# Fitting a helical minibinder to methionine sulfoxide reductase MsrB

The site on peptide methionine sulfoxide reductase MsrB poses a problem of mixed chemistry. Aromatic rings and sulfur-containing side chains lie among charged groups and exposed loop backbone, so a binder has to cover nonpolar surface without stranding the polar atoms beside it. Our starting point is a helical minibinder of 65 residues. Every structure and binding verdict here comes from computation, with no experimental measurement behind it.

Target sequence: MESENDRTADDLPESDAEWRERLSDEEYRILREAGTEAPFSGEYVDHKADGSYACTACGAELFDSETKFESGCGWPSFYDVDDDKVETRVDTSHGMRRTEVVCAECGGHLGHVFEDGPEPTGKRYCINSVALEFEDEDGE

Starting binder: SRELFERAKKIYLAKGFSEEEAADLYMLNIAMARKEGILKPSEGPIAESEDEEFLEFIEEELAKR

The binder's second helix supplies most of the starting interface. Its Met27 lies against target Trp75, His112, Phe114 and Cys126, while its Glu20, Asp24 and Arg34 form salt bridges with target Arg29, Arg98 and Asp116, respectively. The first helix meets target Pro39 and Phe40. Each candidate is built on the working design, meaning the best one so far, and all substitutions are in the binder.

## Phe5→Tyr and Arg65→Tyr

With tyrosines at position 5 in the first helix and at the C terminus, the candidate is predicted to bind worse. Tyr5 keeps the phenylalanine's contact with target Pro39 and adds Phe40, while residue 65 remains marginal. Elsewhere, binder Met27 loses its backbone hydrogen bond to target Arg124, and binder Glu20 and Asp24 lose some packing, which may outweigh the local gain. The starting design stays.

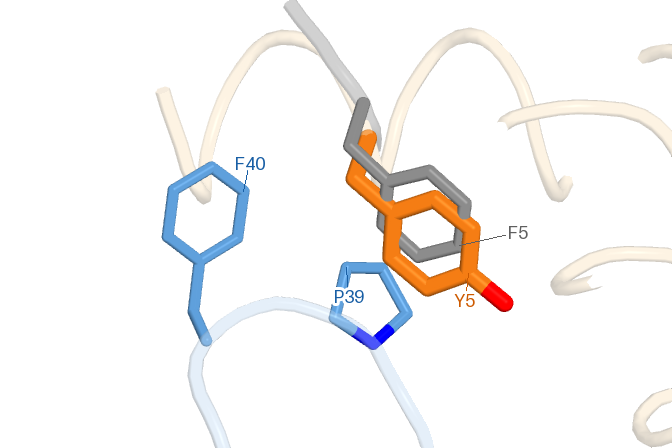
Phe5→Tyr beside target Pro39 and Phe40, with the old side chain in gray, the new one in orange and target residues in blue. Throughout, dashed lines are the polar contacts of just the one model drawn; only those that persist from model to model count as bonds in the text.

## Glu21→Phe and Arg65→Leu

Making positions 21 and 65 hydrophobic gives worse predicted binding, and the pair is dropped. Glu21, in the second helix, rests on target His94 and hydrogen-bonds to it, whereas neither Phe21 nor Leu65 holds a stable contact. Neighbouring binder Glu20 also loses its salt bridge to target Arg29, so the cost probably lies in the polar attachments at this end of the helix.

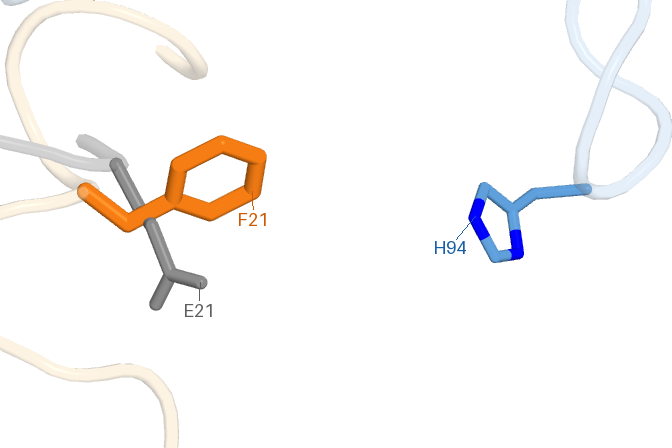
Glu21→Phe next to target His94.

## Arg2→Asn and Lys35→Asn

Asparagines at position 2 in the first helix and position 35 in the second yield a candidate predicted to bind better. Asn2 still lies against target Phe40 but gives up the arginine's hydrogen bond to that residue's backbone. Asn35 grazes target Glu115 and Asp116, where the lysine has no lasting contact. These contacts do not readily explain the gain. Both substitutions enter the working design.

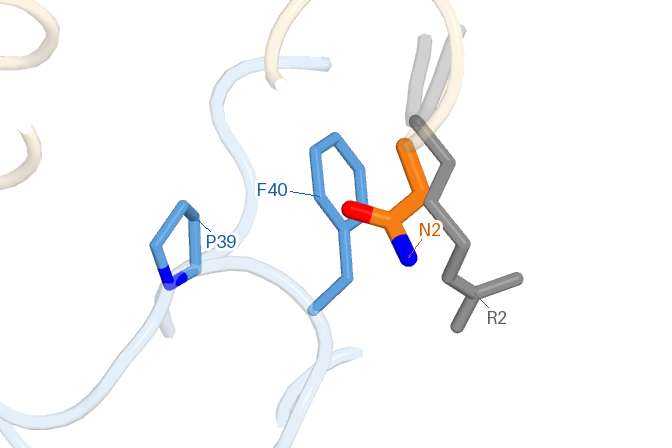
Arg2→Asn near target Pro39 and Phe40.

## Phe5→Leu and Met27→Arg

Leucine at 5 with arginine at 27 is predicted to bind far worse and is set aside. The complex cannot be modelled reliably, so there are no new contacts to read. Met27 normally occupies a largely aromatic pocket, and burying a charge there is a plausible cause, although removing the ring that meets target Pro39 could contribute.

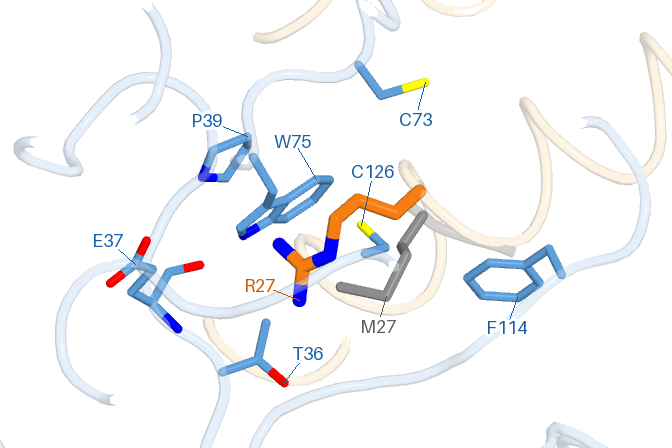
Met27→Arg laid onto the earlier design's pose, among target residues including Trp75, Phe114 and Cys126.

## Glu20→His and Ala31→Arg

Predicted binding is far worse with histidine at 20 and arginine at 31, both on the second helix. His20 hydrogen-bonds to target Arg29, but the glutamate's salt bridge is gone. Arg31 retains the alanine's contact with target Phe114 and loses the one with Asp116, forming no ion pair with it. Lost charge pairing and excess bulk are both reasonable suspects, and neither change is kept.

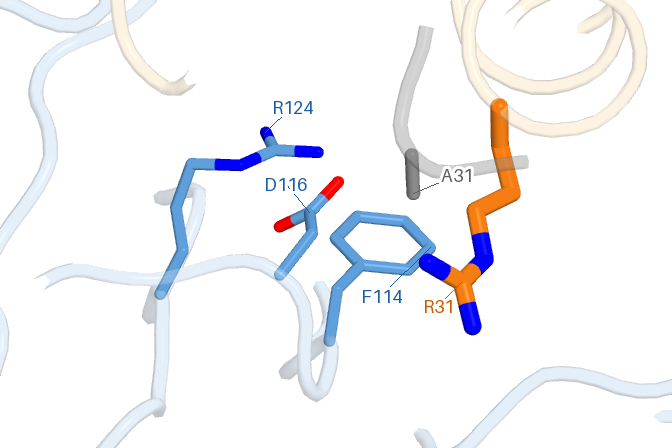
Ala31→Arg with target Phe114, Asp116 and Arg124.

## Ser1→Gln and Glu21→Lys

This candidate, with an N-terminal glutamine and a charge reversal at 21, is predicted to bind far worse and is discarded. Residue 1 only brushes target Phe40 in either form. Lys21 stays against target His94 without the glutamate's hydrogen bond, and binder Asp24 loses its packing against target Met96 and Arg98. The reversal may disturb how this stretch of helix sits.

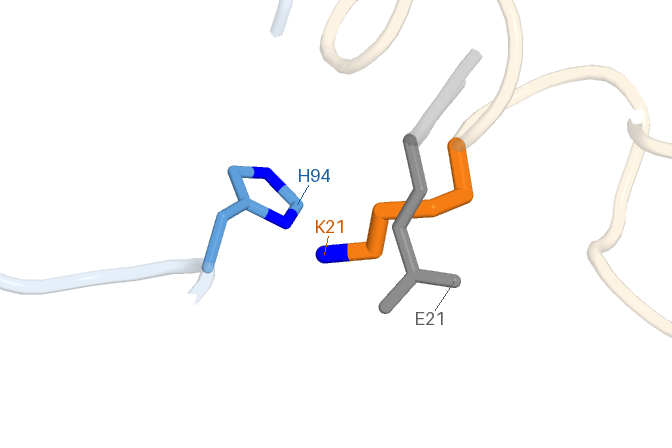
Glu21→Lys beside target His94.

## Ser1→Phe and Met27→Tyr

Aromatic residues at 1 and 27 make the predicted binding far worse, leaving the working design as it is. No dependable placement of the binder emerges. Since Ser1 hardly meets the target, the likelier explanation is that a rigid phenol fits poorly where flexible methionine settles among target Trp75, His112 and Phe114.

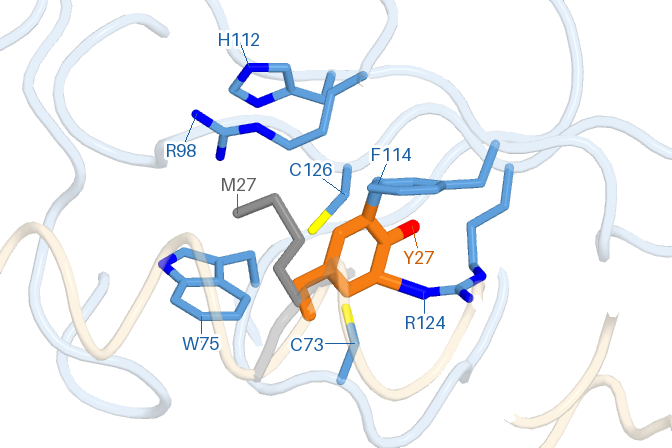
Met27→Tyr among target residues including Trp75, His112, Phe114 and Cys126.

## Asn2→Arg and Ser42→Pro

Restoring arginine at 2 while placing proline in the loop after the second helix gives a candidate predicted to bind worse. Arg2 recovers its hydrogen bond to the backbone of target Phe40, and Pro42 presses against target Asp116, Gly117 and Pro118, which serine only skims. The added contacts do not account for the decline. Asn2 and Ser42 remain.

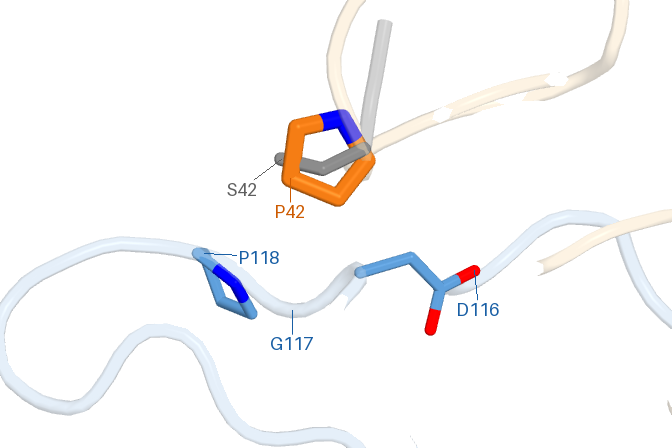
Ser42→Pro against target Asp116, Gly117 and Pro118.

## Ser1→Leu and Ala23→Asn

Leucine at 1 and asparagine at 23 are together predicted to bind worse, and are not retained. Leu1 finds no stable partner. Ala23, on the second helix, only lightly meets the target, whereas Asn23 hydrogen-bonds to the backbone of target Thr36 and contacts Ala38 and Pro39. Farther along, binder Leu28, Ala31 and Glu43 lose contacts, as though the larger residue levers that end away.

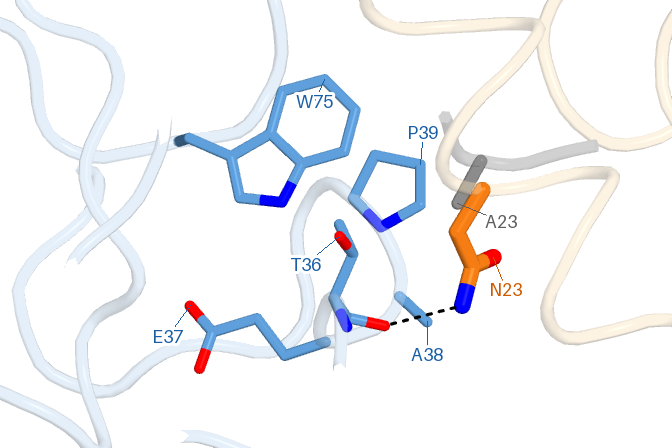
Ala23→Asn beside target Thr36 through Pro39 and Trp75.

## Glu21→Asp and Arg34→Lys

Shorter side chains of the same charge at 21 and 34 leave predicted binding about the same. Asp21 touches target His94 without the hydrogen bond, while binder Asp24 gains one to that histidine. Lys34 stays against target Asp116 but loses the salt bridge and the hydrogen bond to the backbone of target Ser71. Either those bonds contribute little or the rearrangement compensates. The working design is unchanged.

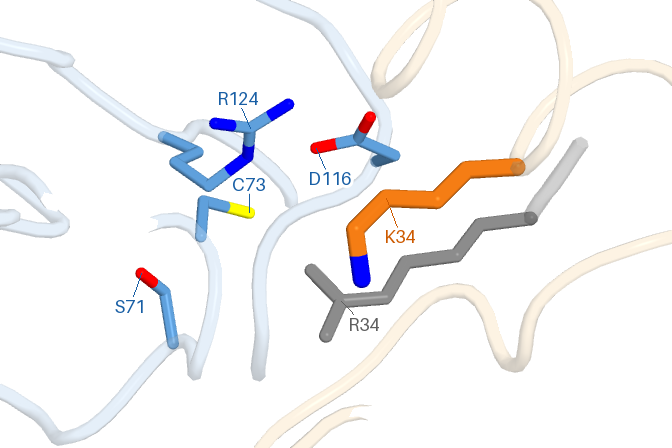
Arg34→Lys with target Ser71, Cys73, Asp116 and Arg124.

## Ala31→Gly and Ser42→Val

Glycine at 31 with valine at 42 is predicted to bind about as well as the working design, which stays in place. Removing the alanine methyl costs packing against target Phe114 and Asp116. Valine, meanwhile, firms up serine's glancing contacts with target Phe69, Ser71 and Asp116 through Pro118. A loss and a gain may be cancelling.

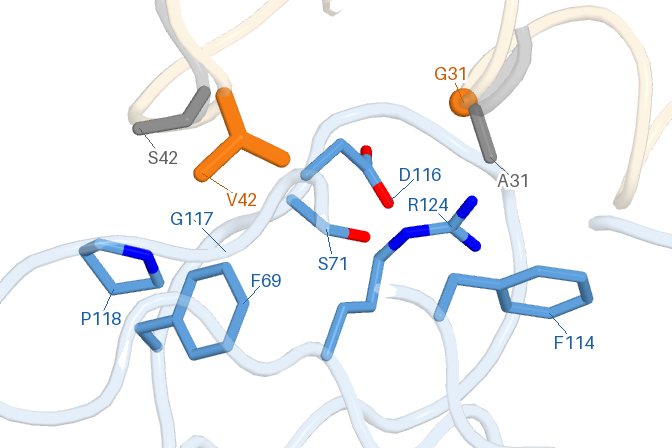
Ser42→Val and Ala31→Gly with target residues including Phe69, Phe114, Asp116 and Pro118.

## Asn2→Leu and Gly44→Gln

The binder is predicted to bind worse with leucine at 2 and glutamine at loop position 44, so neither goes forward. Leu2 contacts target Phe40 as asparagine does. Gly44 makes a backbone-to-backbone hydrogen bond with target Glu70, and Gln44 holds no contact there. Glycine may permit a loop conformation that residues with side chains find difficult.

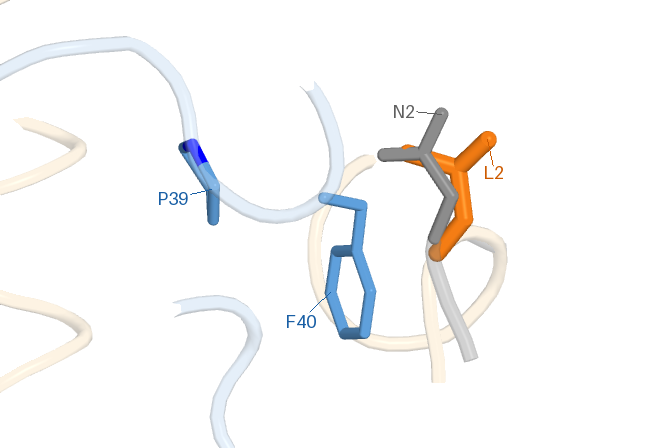
Asn2→Leu near target Pro39 and Phe40.

## Phe5→Arg and Arg65→Lys

Arginine at 5 and lysine at 65 give far worse predicted binding and are rejected. The model offers no trustworthy arrangement of the complex. The terminal change is conservative and affects a residue that only grazes target His94 and Gly95, so suspicion falls mainly on putting a charge where Phe5 covers target Pro39.

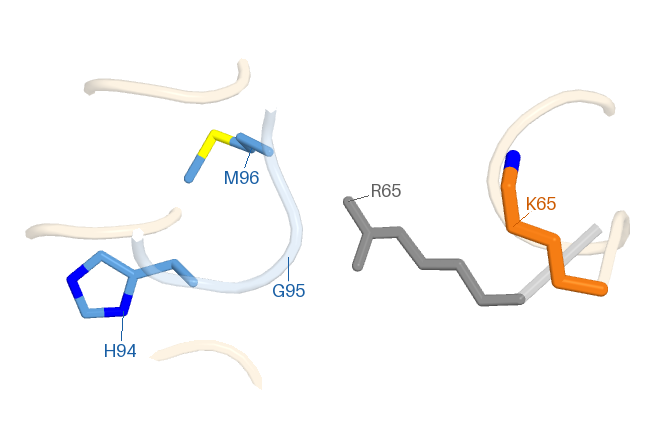
Arg65→Lys laid onto the earlier design's pose, near target His94, Gly95 and Met96.

## Asn2→Arg and Gly44→Glu

Pairing arginine at 2 with glutamate at 44 produces a candidate predicted to bind far worse. Arg2 again bonds to the backbone of target Phe40, and residue 44 again loses its link to target Glu70. The recurrence supports a conformational role for glycine, and a carboxylate near that acidic target residue could add repulsion. Asn2 and Gly44 stay.

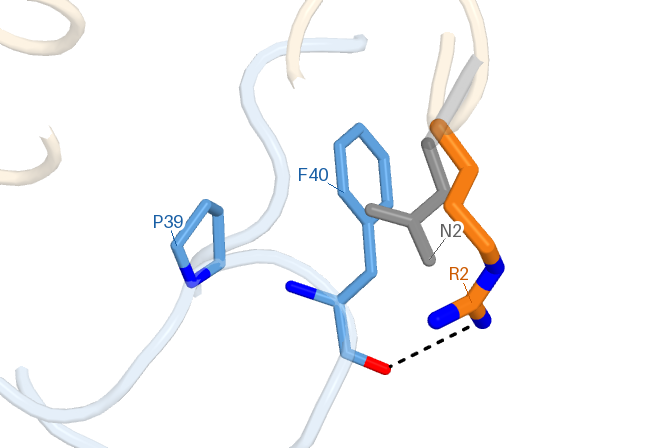
Asn2→Arg beside target Pro39 and Phe40.

## Phe5→Trp and Asp24→Glu

Enlarging the ring at 5 and lengthening the acid at 24 makes no appreciable difference to predicted binding. Trp5 reaches target Phe40 as well as Pro39. Glu24, in the second helix, preserves the aspartate's hydrogen bond to target Thr36 and salt bridge with Arg98. Both positions seem to accept extra size when their chemistry is conserved, but the pair is not adopted.

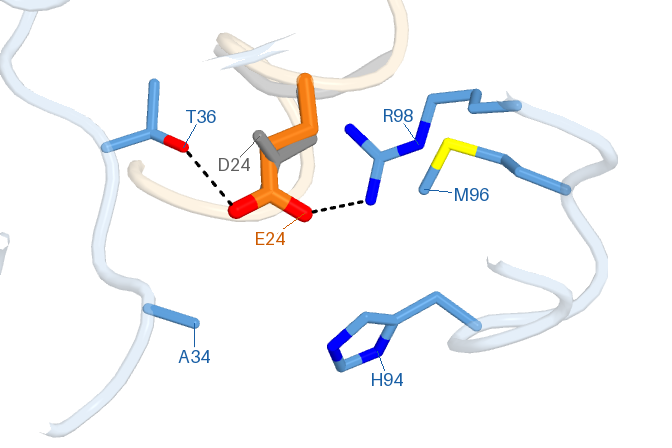
Asp24→Glu with target residues including Thr36, Met96 and Arg98.

## Asp24→Tyr and Arg65→Glu

With tyrosine at 24 and glutamate at 65, the candidate is predicted to bind far worse and is dropped. Tyr24 contacts target His112 but forfeits the aspartate's interactions with Thr36, Met96 and Arg98. Binder Leu28 also comes off the latter two, and Glu65 has no stable partner. Set beside the tolerated Glu24, this suggests that the carboxylate at 24 matters.

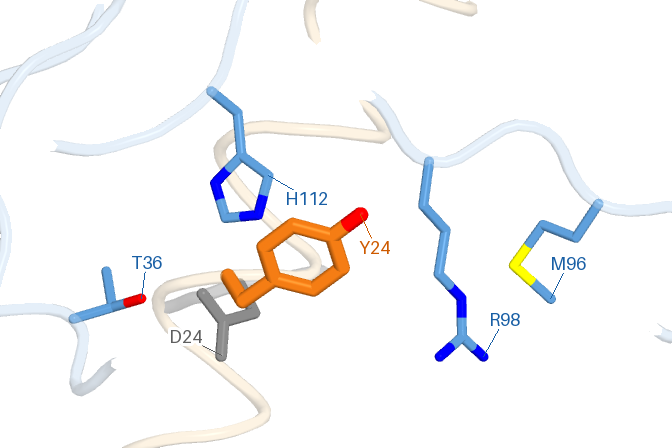
Asp24→Tyr among target Thr36, Met96, Arg98 and His112.

## Tyr26→Trp and Ser42→Val

Tryptophan at 26 in the second helix, together with valine at 42, is predicted to bind better. Where Tyr26 contacts only target Trp75, the indole also reaches Pro39 and Phe40 and hydrogen-bonds to the backbone of Cys73. Val42 settles against target Gly117 and Pro118. A broad ring with a hydrogen-bond donor seems well suited to this surface, though valine may share the credit. Both join the working design.

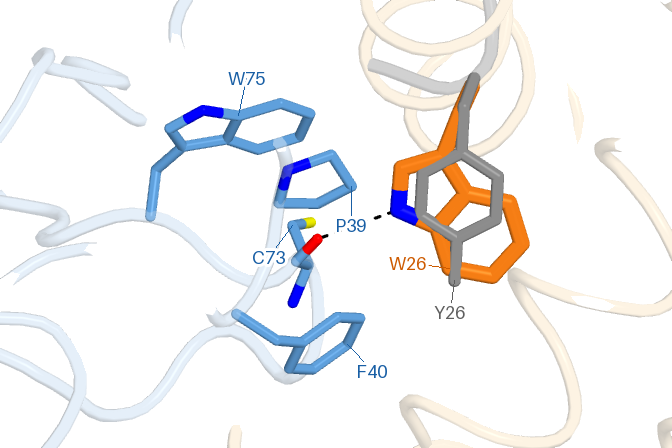
Tyr26→Trp with target Pro39, Phe40, Cys73 and Trp75.

## Phe5→Tyr and Pro41→Tyr

Tyrosines at 5 and at loop position 41 give better predicted binding, and both are carried forward. Tyr5 contacts target Pro39 and Phe40, as Phe5 by now does, and residue 41 has no persistent target contact before or after. Binder Ala23 gains target Pro39 while binder Trp26 loses target Phe40, so the contacts offer no clear explanation. Tyr5 fares worse alongside Tyr65 in the starting design, which points to either the partner substitution or the background.

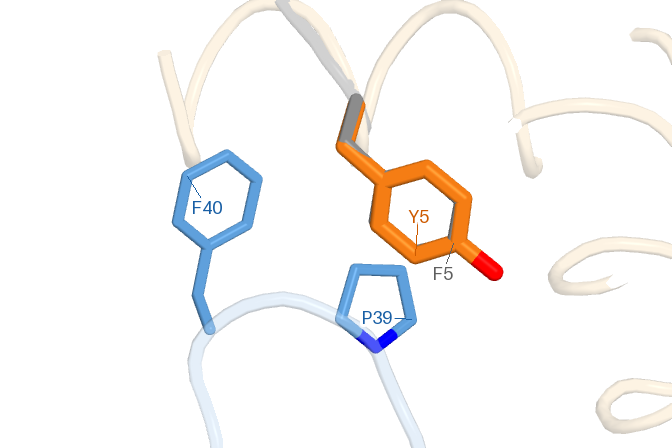
Phe5→Tyr against target Pro39 and Phe40.

## Met27→Tyr and Ile30→Tyr

Two tyrosines on successive turns of the second helix, at 27 and 30, are predicted to bind far worse and are not kept. Tyr27 retains the methionine's packing partners and adds hydrogen bonds to target His112 and Cys126, but loses the backbone bond to Arg124. Tyr30 extends the isoleucine's contact with target Cys73 to Gly72 and Arg124. Meanwhile, binder Glu20 and Glu21 lose hydrogen bonds to target Thr36 and His94. The rings may fit only by unseating the helix.

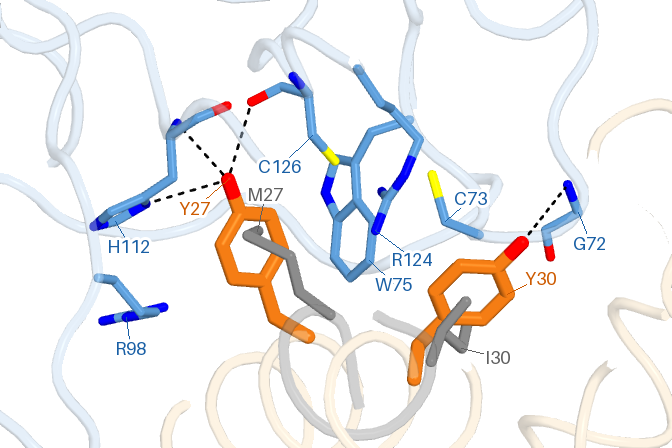
Met27→Tyr and Ile30→Tyr with target residues including Cys73, Trp75, His112 and Cys126.

## The resulting design

The best design overall is the candidate that adds Phe5→Tyr and Pro41→Tyr to the accumulated Arg2→Asn, Lys35→Asn, Tyr26→Trp and Ser42→Val. It is predicted to bind far better than the start, and its interface is modelled with confidence.

Final binder: SNELYERAKKIYLAKGFSEEEAADLWMLNIAMARNEGILKYVEGPIAESEDEEFLEFIEEELAKR

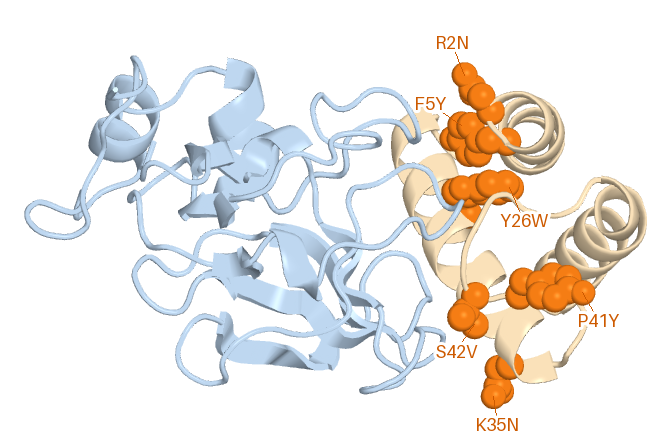
The whole final complex, with the target in pale blue, the binder in pale orange and side chains that differ from the start as orange spheres.

## What MsrB asks of a binder

The predictions favor a helix that places a flexible, uncharged Met27 among target Trp75, His112, Phe114 and Cys126. Acidic residues support it, with binder position 20 facing target Arg29, 21 facing His94, and 24 facing Thr36 and Arg98. Either aspartate or glutamate appears acceptable at 21 and 24.

Around that core, they favor an aromatic residue at binder position 5 over target Pro39 and Phe40, tryptophan at 26 against target Trp75, and small residues at 23 and 31. In the loop, they favor valine at 42 near target Pro118 and glycine at 44 for the backbone bond to target Glu70. Binder Asn2, Asn35 and Tyr41 accompany predicted gains without an evident structural reason.

The changes to avoid are arginine or tyrosine at 27, loss of the acids at 20, 21 or 24, arginine at 5 and replacement of Gly44. Every candidate that replaces Arg65 is also predicted to bind worse, and in the final model that arginine bonds to the backbone of target His94. Because the substitutions come in pairs, each of these preferences remains an inference. Extra contacts at one position are a poor guide when established ones disappear elsewhere.